The target is a HIT domain-containing protein from Eutetramitia, possibly a single domain of it. The site spans helical residues and neighboring loops, mixing hydrophobic and polar side chains.

Target sequence: MSEHHQHGNKPGVSADHLAVNPSDTLFAKFARGELACAKVYEDDDVLCFKDINPQAPVHFLIIPKQVQLGNVHSATENDIQALGKLLYVAGLVAKQENLLDGYRLVINSGIHGQQSINYLHIHMIAGRHMKWPPG

The binder is a nanobody, numbered sequentially rather than by an antibody scheme, and it starts as: QVQLVESGGGLVQAGGSLRLSCGASGTISDILMMGWYRQASGKQRELVASIAYEGFIKYADSVKGRFTISRDNAKNTVYLQMNSLKPEDTAVYYCKALEAVKKGQEPYWGQGTQVTVSS

Modelled complex:
């Protein structure tokens, strides 16, 4: 399914993973229940699960289940509720996990954002002080 | 049955470098992570470095700054560049891949490659 692209990203980042159709990604398979993941929260619209390689004491991924968007800018007006539900669930998970000292939500987009999979996901990172500036 | 095959081990003097490679002999379809573990004689196997399919990398504290993990997604191959080697790095190095499956995760382990660092 992967195809090479002409982006030419030599220093450690390949654009090939961003050419995969969102519905064929590992995250889409998690969303459809085809593959298991370490679930933190799930309802009909949103799935939250633990990152396999956490970058902080808390590192969750929050994904939509009813729409298969690659990124935020591919959304249409019909996707507004789905996008809003992601942020709403982030708040629910923060309360559920008692993240009183705070957290950071990150959406990586494109090569410069270091997006690694072509399925819209929010990173929730917590349990330590976050550095500033971002990046 | 899928088999992971390591290469690149050997004998090296302290301060030297080695590069390990690991590839699959078949198809592992939904890889969550690939990585390297090591086991010194009489010790438990420990994580050295891993790379998740989303690109996040984890290193053991003892190797940070000296070892670099990388992955060739097109070949499902993972590499470990080991620089500034110390006698304490002497161990059998094992490749691991973790596959997502319907009811959980399926680990695959290589047979290991010996790395020996002489003083």
């Amino acid at each position: 399914m992967s195809e090479h692209h002409q982006h030419g990203n030599k220093p450690g980042v390949s654009a090939d993973h961003l050419a995969v159709n969102p519905s064929d990604t590992l995250f889409a398979k998690f969303a459809r229940g085809e593959l298991a993941c370490a679930k933190v929260y799930e309802d009909d619209d949103v799935l939250c699960f633990k990152d396999i390689n956490p970058q902080a004491p808390v590192h969750f991924l929050i994904i939509p289940k009813q729409v298969q968007l690659g990124n935020v800018h591919s959304a249409t007006e019909n996707d507004i509720q789905a996008l809003g539900k992601l942020l709403y669930v982030a708040g629910l998970v923060a309360k559920q996990e008692n993240l009183l000292d705070g957290y950071r939500l990150v959406i990586n987009s494109g090569i410069h954002g270091q997006q690694s999979i072509n399925y819209l996901h929010i990173h929730m990172i917590a349990g330590r002080h976050m550095k500033w500036p971002p990046g | 049955q899928v088999q992971l095959v390591e290469s690149g081990g050997g004998l090296v003097q302290a301060g030297g470098s080695l590069r390990l490679s690991c590839g699959a002999s078949g198809t592992i379809s939904d890889i969550l992570m690939m990585g390297w573990y090591r086991q010194a004689s009489g010790k438990q196997r420990e994580l050295v470095a891993s790379i998740a399919y989303e690109g996040f990398i984890k290193y053991a504290d003892s190797v940070k700054g000296r070892f670099t993990i990388s992955r060739d997604n097109a070949k499902n191959t993972v590499y470990l560049q080991m620089n500034s080697l110390k006698p304490e790095d002497t161990a059998v190095y094992y490749c691991k891949a973790l596959e997502a499956v319907k009811k959980g995760q399926e680990p695959y382990w290589g047979q290991g490659t010996q790395v020996t660092v002489s003083s």

None of these nanobodies has been made or assayed, so all structures and binding outcomes are predictions. Mutations are always in the binder, and the residues it touches are the target's.

What does G55D/F56H do in CDR2, where Gly55 grazes target Ser116 and Phe56 packs against Asp51, Gln55, His59 and His123? The candidate is predicted to bind far better and becomes the running best. His56 keeps a backbone hydrogen bond to target Asn53 and adds a hydrogen bond to Asp51, while Asp55 makes only light contact. Binder Glu54 also escapes the like charge of Asp51. A polar ring probably suits this acidic spot, though the mutations share the credit.

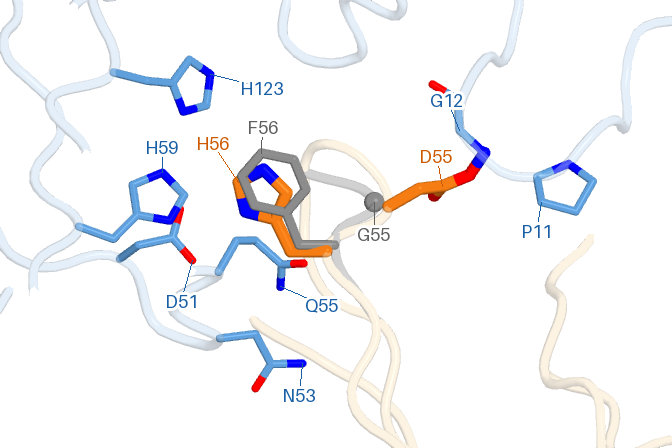
G55D/F56H near target Gly12, Asp51 and Asn53, with old side chains gray, new ones orange and target residues blue. Here and below, any dashes link polar atoms that lie close in one sampled model; the discussion ignores those that don't recur across predictions.

How does H56I/K58N fare, given that His56 hydrogen-bonds to target Asp51 and Lys58 rests on Asn53? It ranks worse. Asn58 gains a hydrogen bond to target Gln55, but Ile56 cannot bond to Asp51, and binder Glu54 again sits near that acid. The lost bond and renewed repulsion may outweigh the gain.

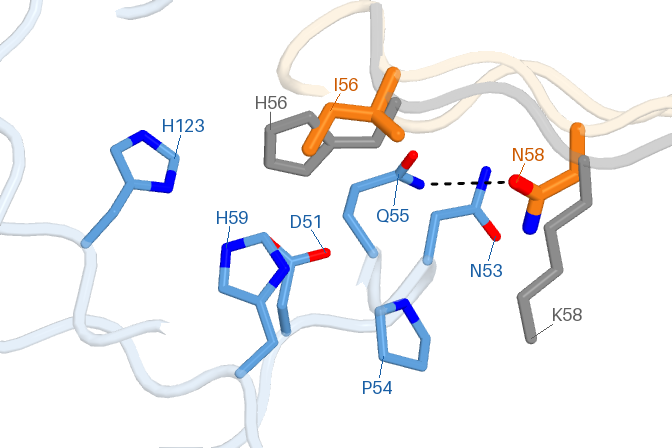
H56I/K58N with target Asp51, Asn53 and Gln55.

Leu32 in CDR1 packs on target Ile52, and Asp55 brushes the Pro11–Val13 stretch; what follows from L32F/D55Y? Predicted binding is far worse. The rings reach target Leu26 and His17, respectively, but the nanobody shifts and its Tyr53 loses a hydrogen bond to the Ile52 backbone. The added bulk may displace existing contacts.

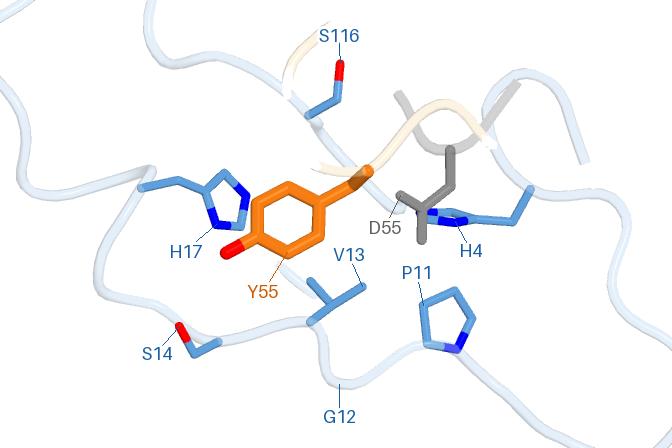
D55Y with target His4, Val13 and His17.

What about D30Y/E54D, when Asp30 touches target Leu35 and forms a salt bridge with Lys29, and Glu54 hydrogen-bonds to Asn108, Ser116, His121 and His123? This candidate ranks better and is the new running best. In a shifted pose, Tyr30 covers target Leu26 and Leu35, and Asp54 barely makes contact. Binder Asp55 now hydrogen-bonds to His17, and Gln105 to the Ala36 backbone. Covering the leucines and forming these bonds plausibly repays the lost polar contacts.

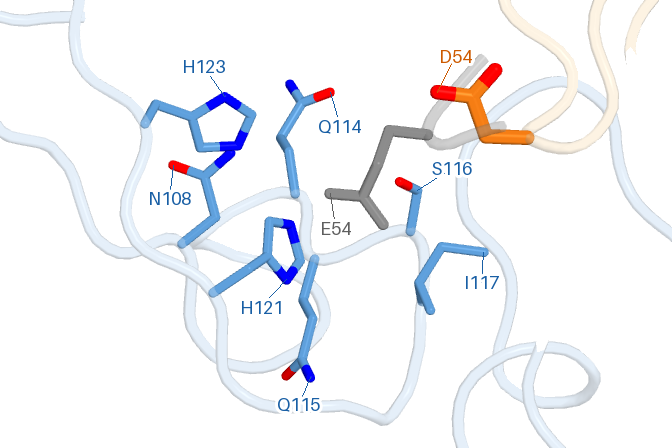
E54D with target Asn108, Ser116, His121 and His123.

Binder Tyr53 lies against target Leu26, Phe27, Ile52 and Ile117, while Gly104 in CDR3 skims Ala36; how does Y53F/G104P compare? It is predicted to bind far worse. Phe53 keeps its partners except Ile117, but the pose moves, and binder Lys102 and Gln105 lose hold of Glu34 and Ala36. The missing hydroxyl or a proline-stiffened loop could be responsible.

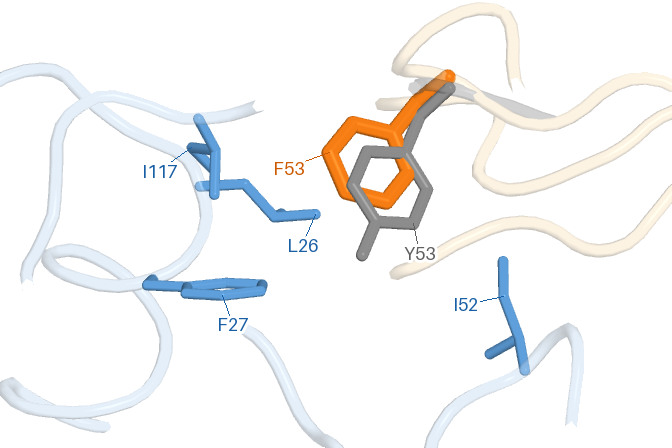
Y53F with target Leu26, Phe27, Ile52 and Ile117.

What comes of D55Y/H56S/A100N, with Asp55 bonded to target His17, His56 against Asn53 and Ala100 against Leu35? The candidate ranks far worse, and no reliable pose emerges. Removing the acid beside His17 or placing a polar amide beside a leucine may be costly, but there are no contacts to check.

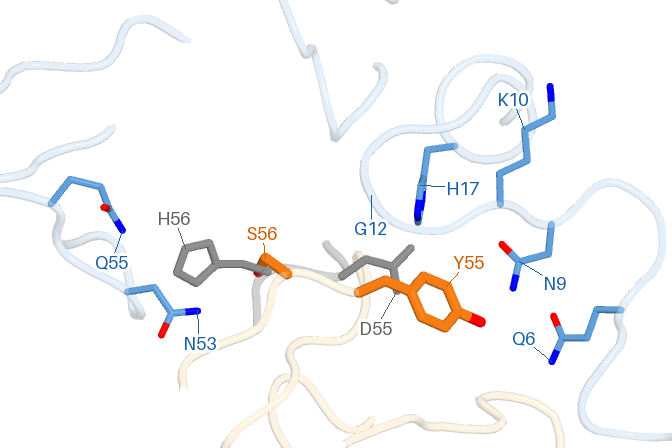
D55Y/H56S, overlaid on the earlier design's pose, with target Gly12, His17 and Asn53.

Tyr30 covers target Leu26 and Leu35, Asp54 grazes His17 and Ser116, and His56 meets Asn53; where does Y30D/D54E/H56F lead? It ranks far worse. Asp30 regains the salt bridge to target Lys29 but leaves Leu26, Glu54 meets His17 and Ile117, and Phe56 packs on Asp51 and His123. The pose shifts, breaking binder Gln105's bond to Ala36. This is the starting sequence plus G55D, so Asp55 alone seems insufficient to explain the gains.

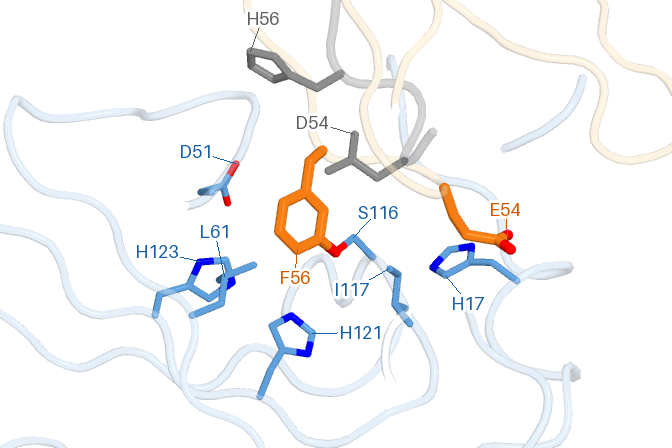
D54E/H56F with target His17, Asp51, Ile117 and His123.

What is the effect of Y30I/D55Y, which replaces the ring on target Leu26 and Leu35 and the acid bonded to His17? Predicted binding is far worse. Ile30 still reaches both leucines, but Tyr55 loses His17. As the nanobody shifts, its Tyr53 leaves Phe27 and Ile52 and its Asp54 nears the like charge of Asp51, all plausible costs.

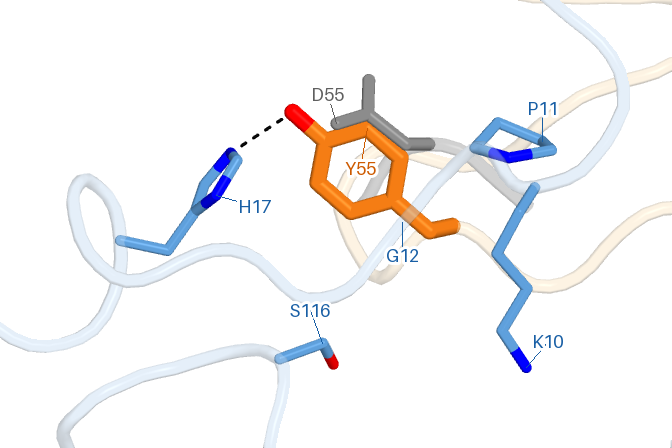
D55Y with target Gly12, His17 and Ser116.

How does Y53F/K102L/Q105G rank, when Tyr53 sits on the hydrophobic patch around target Phe27, Lys102 touches Glu34 and Gln105 bonds to the Ala36 backbone? It ranks far worse. Phe53 again loses Ile117 in an altered pose, Leu102 makes only glancing contact and Gly105 has no steady partner. CDR3 probably benefits from polar side chains along this target loop.

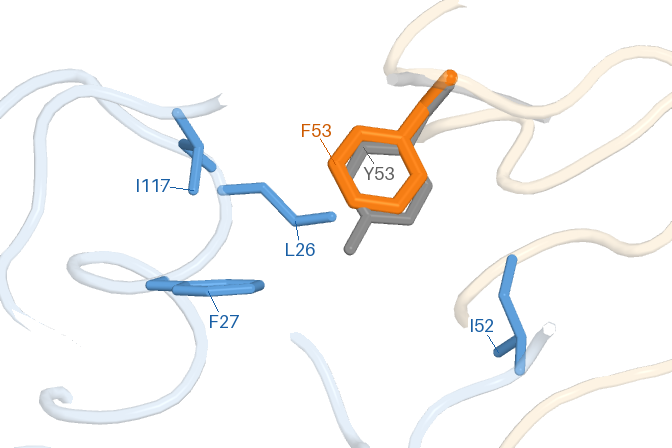
Y53F with target Leu26, Phe27, Ile52 and Ile117.

Tyr30 and Tyr53 both touch target Leu26, and Asp55 bonds to His17; what does Y30L/Y53L/D55E bring? The candidate is predicted to bind far worse and has no dependable pose. Hydrophobicity and charge are retained, which suggests that ring shape or the acid's length matters.

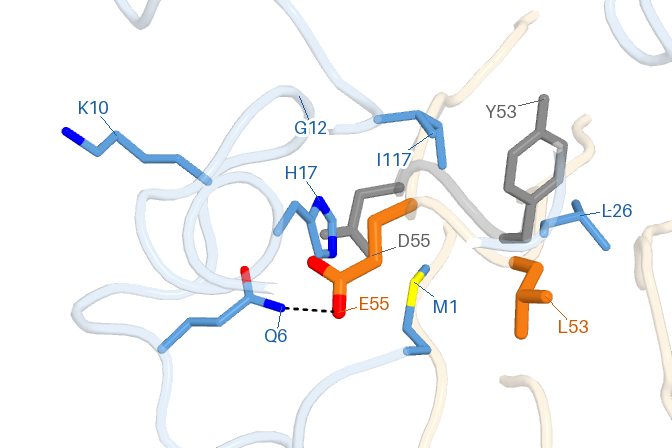
Y53L/D55E with target Gly12, His17, Leu26 and Ile117.

And Y53L/D55N, which alters the ring against target Phe27 and the acid against His17? It too ranks far worse, with its placement uncertain. Leucine offers less surface than tyrosine, and asparagine keeps aspartate's size without its charge; either could matter.

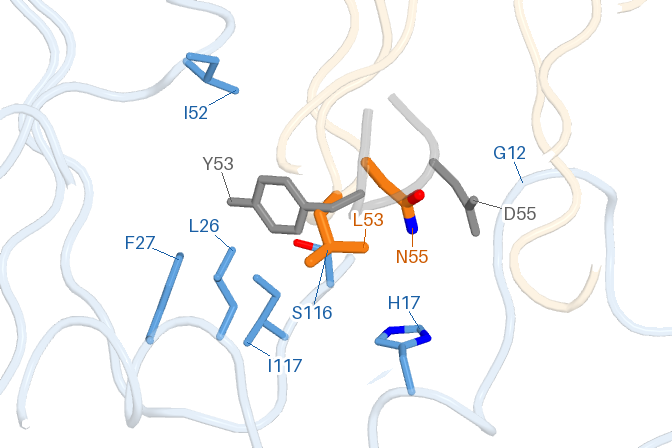
Y53L/D55N with target His17, Leu26, Phe27 and Ile52.

What happens with Y53G/D54E/V101Y, where Tyr53 covers the hydrophobic patch, Asp54 skims target Ser116 and Val101 bonds backbone to backbone with Ala36? Predicted binding is far worse, and the pose is unresolved. Stripping the side chain from position 53 is a likely cause, though the other mutations may contribute.

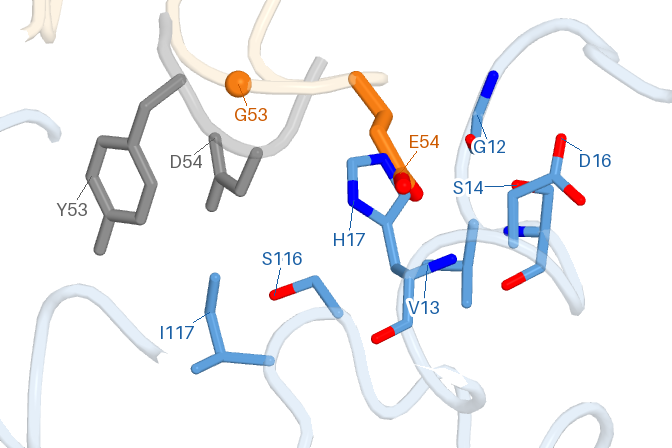
Y53G/D54E, overlaid on the earlier design's pose, with target His17, Ser116 and Ile117.

Met33 has no steady partner, and Ala52 only brushes target Ile52 and Asn53; how does M33L/A52V fare? It ranks far worse, without a trustworthy pose. Those sparse contacts do not explain the result, although branched side chains might disturb the binder's own loops.

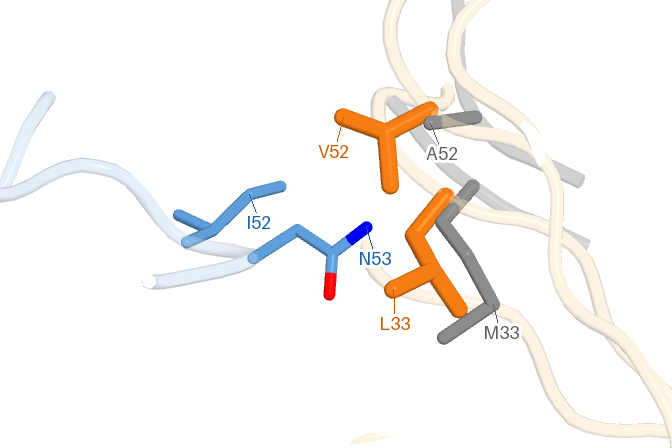
M33L/A52V with target Ile52 and Asn53.

What of Y30L/A100I/K103Y, given that Tyr30 and Ala100 both rest on target Leu35 and Lys103 grazes Ala36? This candidate is predicted to bind far worse and cannot be placed with confidence. Losing the ring or crowding CDR3 against the target could account for it.

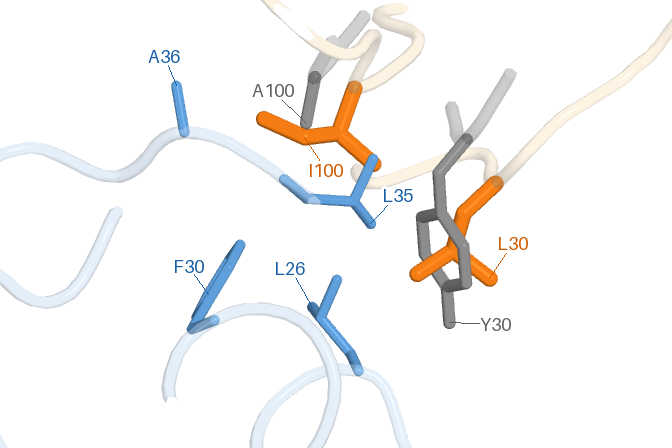
Y30L/A100I with target Leu26, Phe30, Leu35 and Ala36.

How does M33L/Y53W/K102N compare, with Met33 lacking a steady contact, Tyr53 on the hydrophobic patch and Lys102 on target Glu34? It ranks worse. In a shifted pose, Trp53 keeps Leu26, Phe27 and Ile117 but loses Ile52, while Leu33 and Asn102 touch the target only lightly. The larger ring may preserve much of the packing without matching tyrosine's fit.

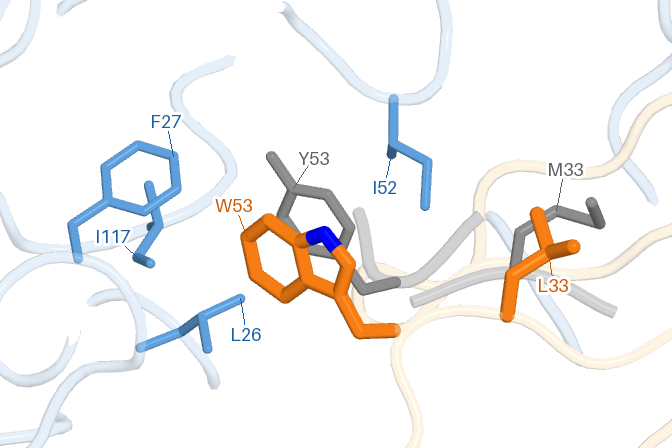
M33L/Y53W with target Leu26, Phe27, Ile52 and Ile117.

Tyr30 covers the target's Leu26 and Leu35, Tyr53 spans Leu26 to Ile117, and Asp55 bonds to His17; what does Y30W/Y53L/D55T do? Predicted binding is far worse. The nanobody moves, and although Trp30 keeps both leucines, Leu53 retains only Leu26 and Thr55 loses His17. A larger ring at 30 apparently cannot offset those losses.

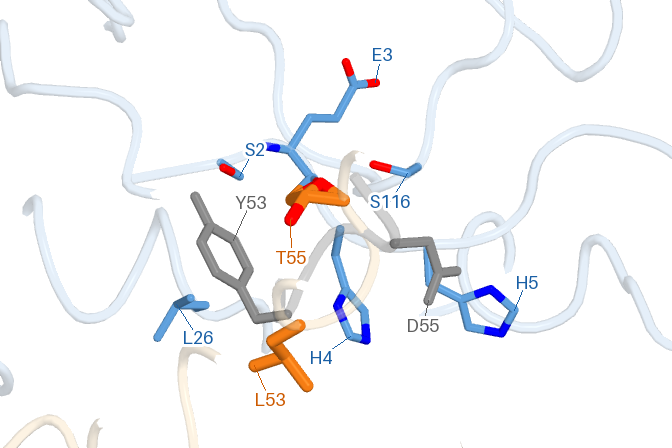
Y53L/D55T, with the old binder overlaid on the new pose, near target His4, Leu26 and Ser116.

What follows from V101T/E106Y/P107T, when Val101 bonds through its backbone to target Ala36 and neither Glu106 nor Pro107 has a steady partner? The candidate ranks better and becomes the running best. Thr101 keeps the backbone bond, and Tyr106 and Thr107 have no lasting target contact. The contacts do not explain the gain, which may come from the shape of CDR3.

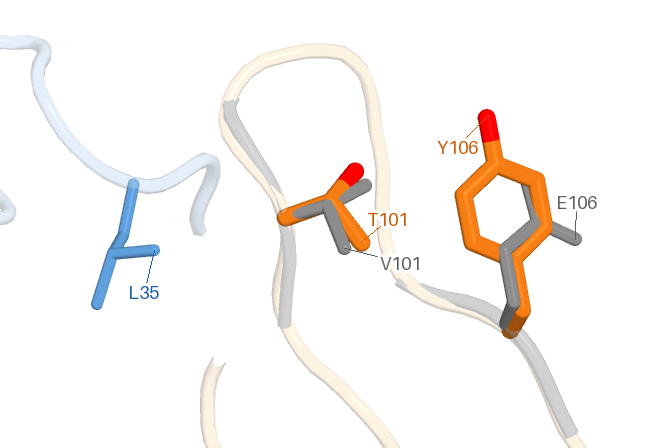
V101T/E106Y with target Leu35.

That candidate is the best overall, carrying G55D/F56H, D30Y/E54D and V101T/E106Y/P107T. It is predicted to bind far better than the start, with a confidently modelled interface.

Final sequence: QVQLVESGGGLVQAGGSLRLSCGASGTISYILMMGWYRQASGKQRELVASIAYDDHIKYADSVKGRFTISRDNAKNTVYLQMNSLKPEDTAVYYCKALEATKKGQYTYWGQGTQVTVSS

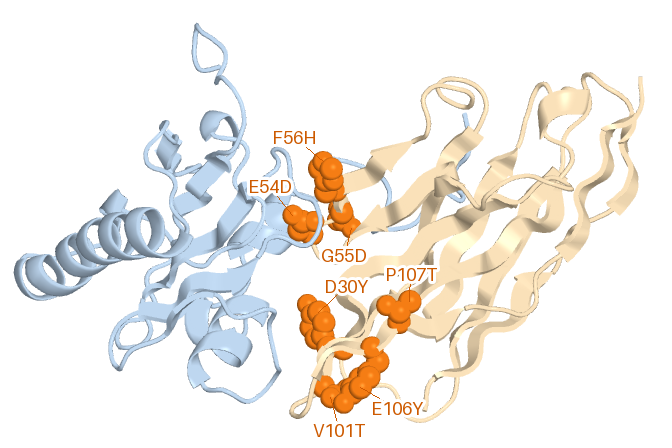
The final complex, with the target pale blue, the binder pale orange and side chains that differ from the start as orange spheres.

Against this target, the predictions favor a hydrophobic center with polar contacts around it. Binder Tyr30, Leu32 and Tyr53 together cover target Leu26, Phe27, Leu35 and Ile52, with tyrosine preferred at both 30 and 53. In CDR2, the favored residues are short acids at 54 and 55, hydrogen-bonding to target Ser116 and His17, and histidine at 56 against Asn53. In CDR3, they are Lys102 against target Glu34 and Gln105 bonded to the Ala36 backbone, which the backbone of residue 101 also engages.

The predictions disfavor replacing Tyr53, especially with a nonaromatic residue, changing Asp55, removing the polar side chains at 102 and 105, and bringing an acid close to target Asp51. Because every candidate combines mutations, these preferences are inferred from patterns rather than established residue by residue.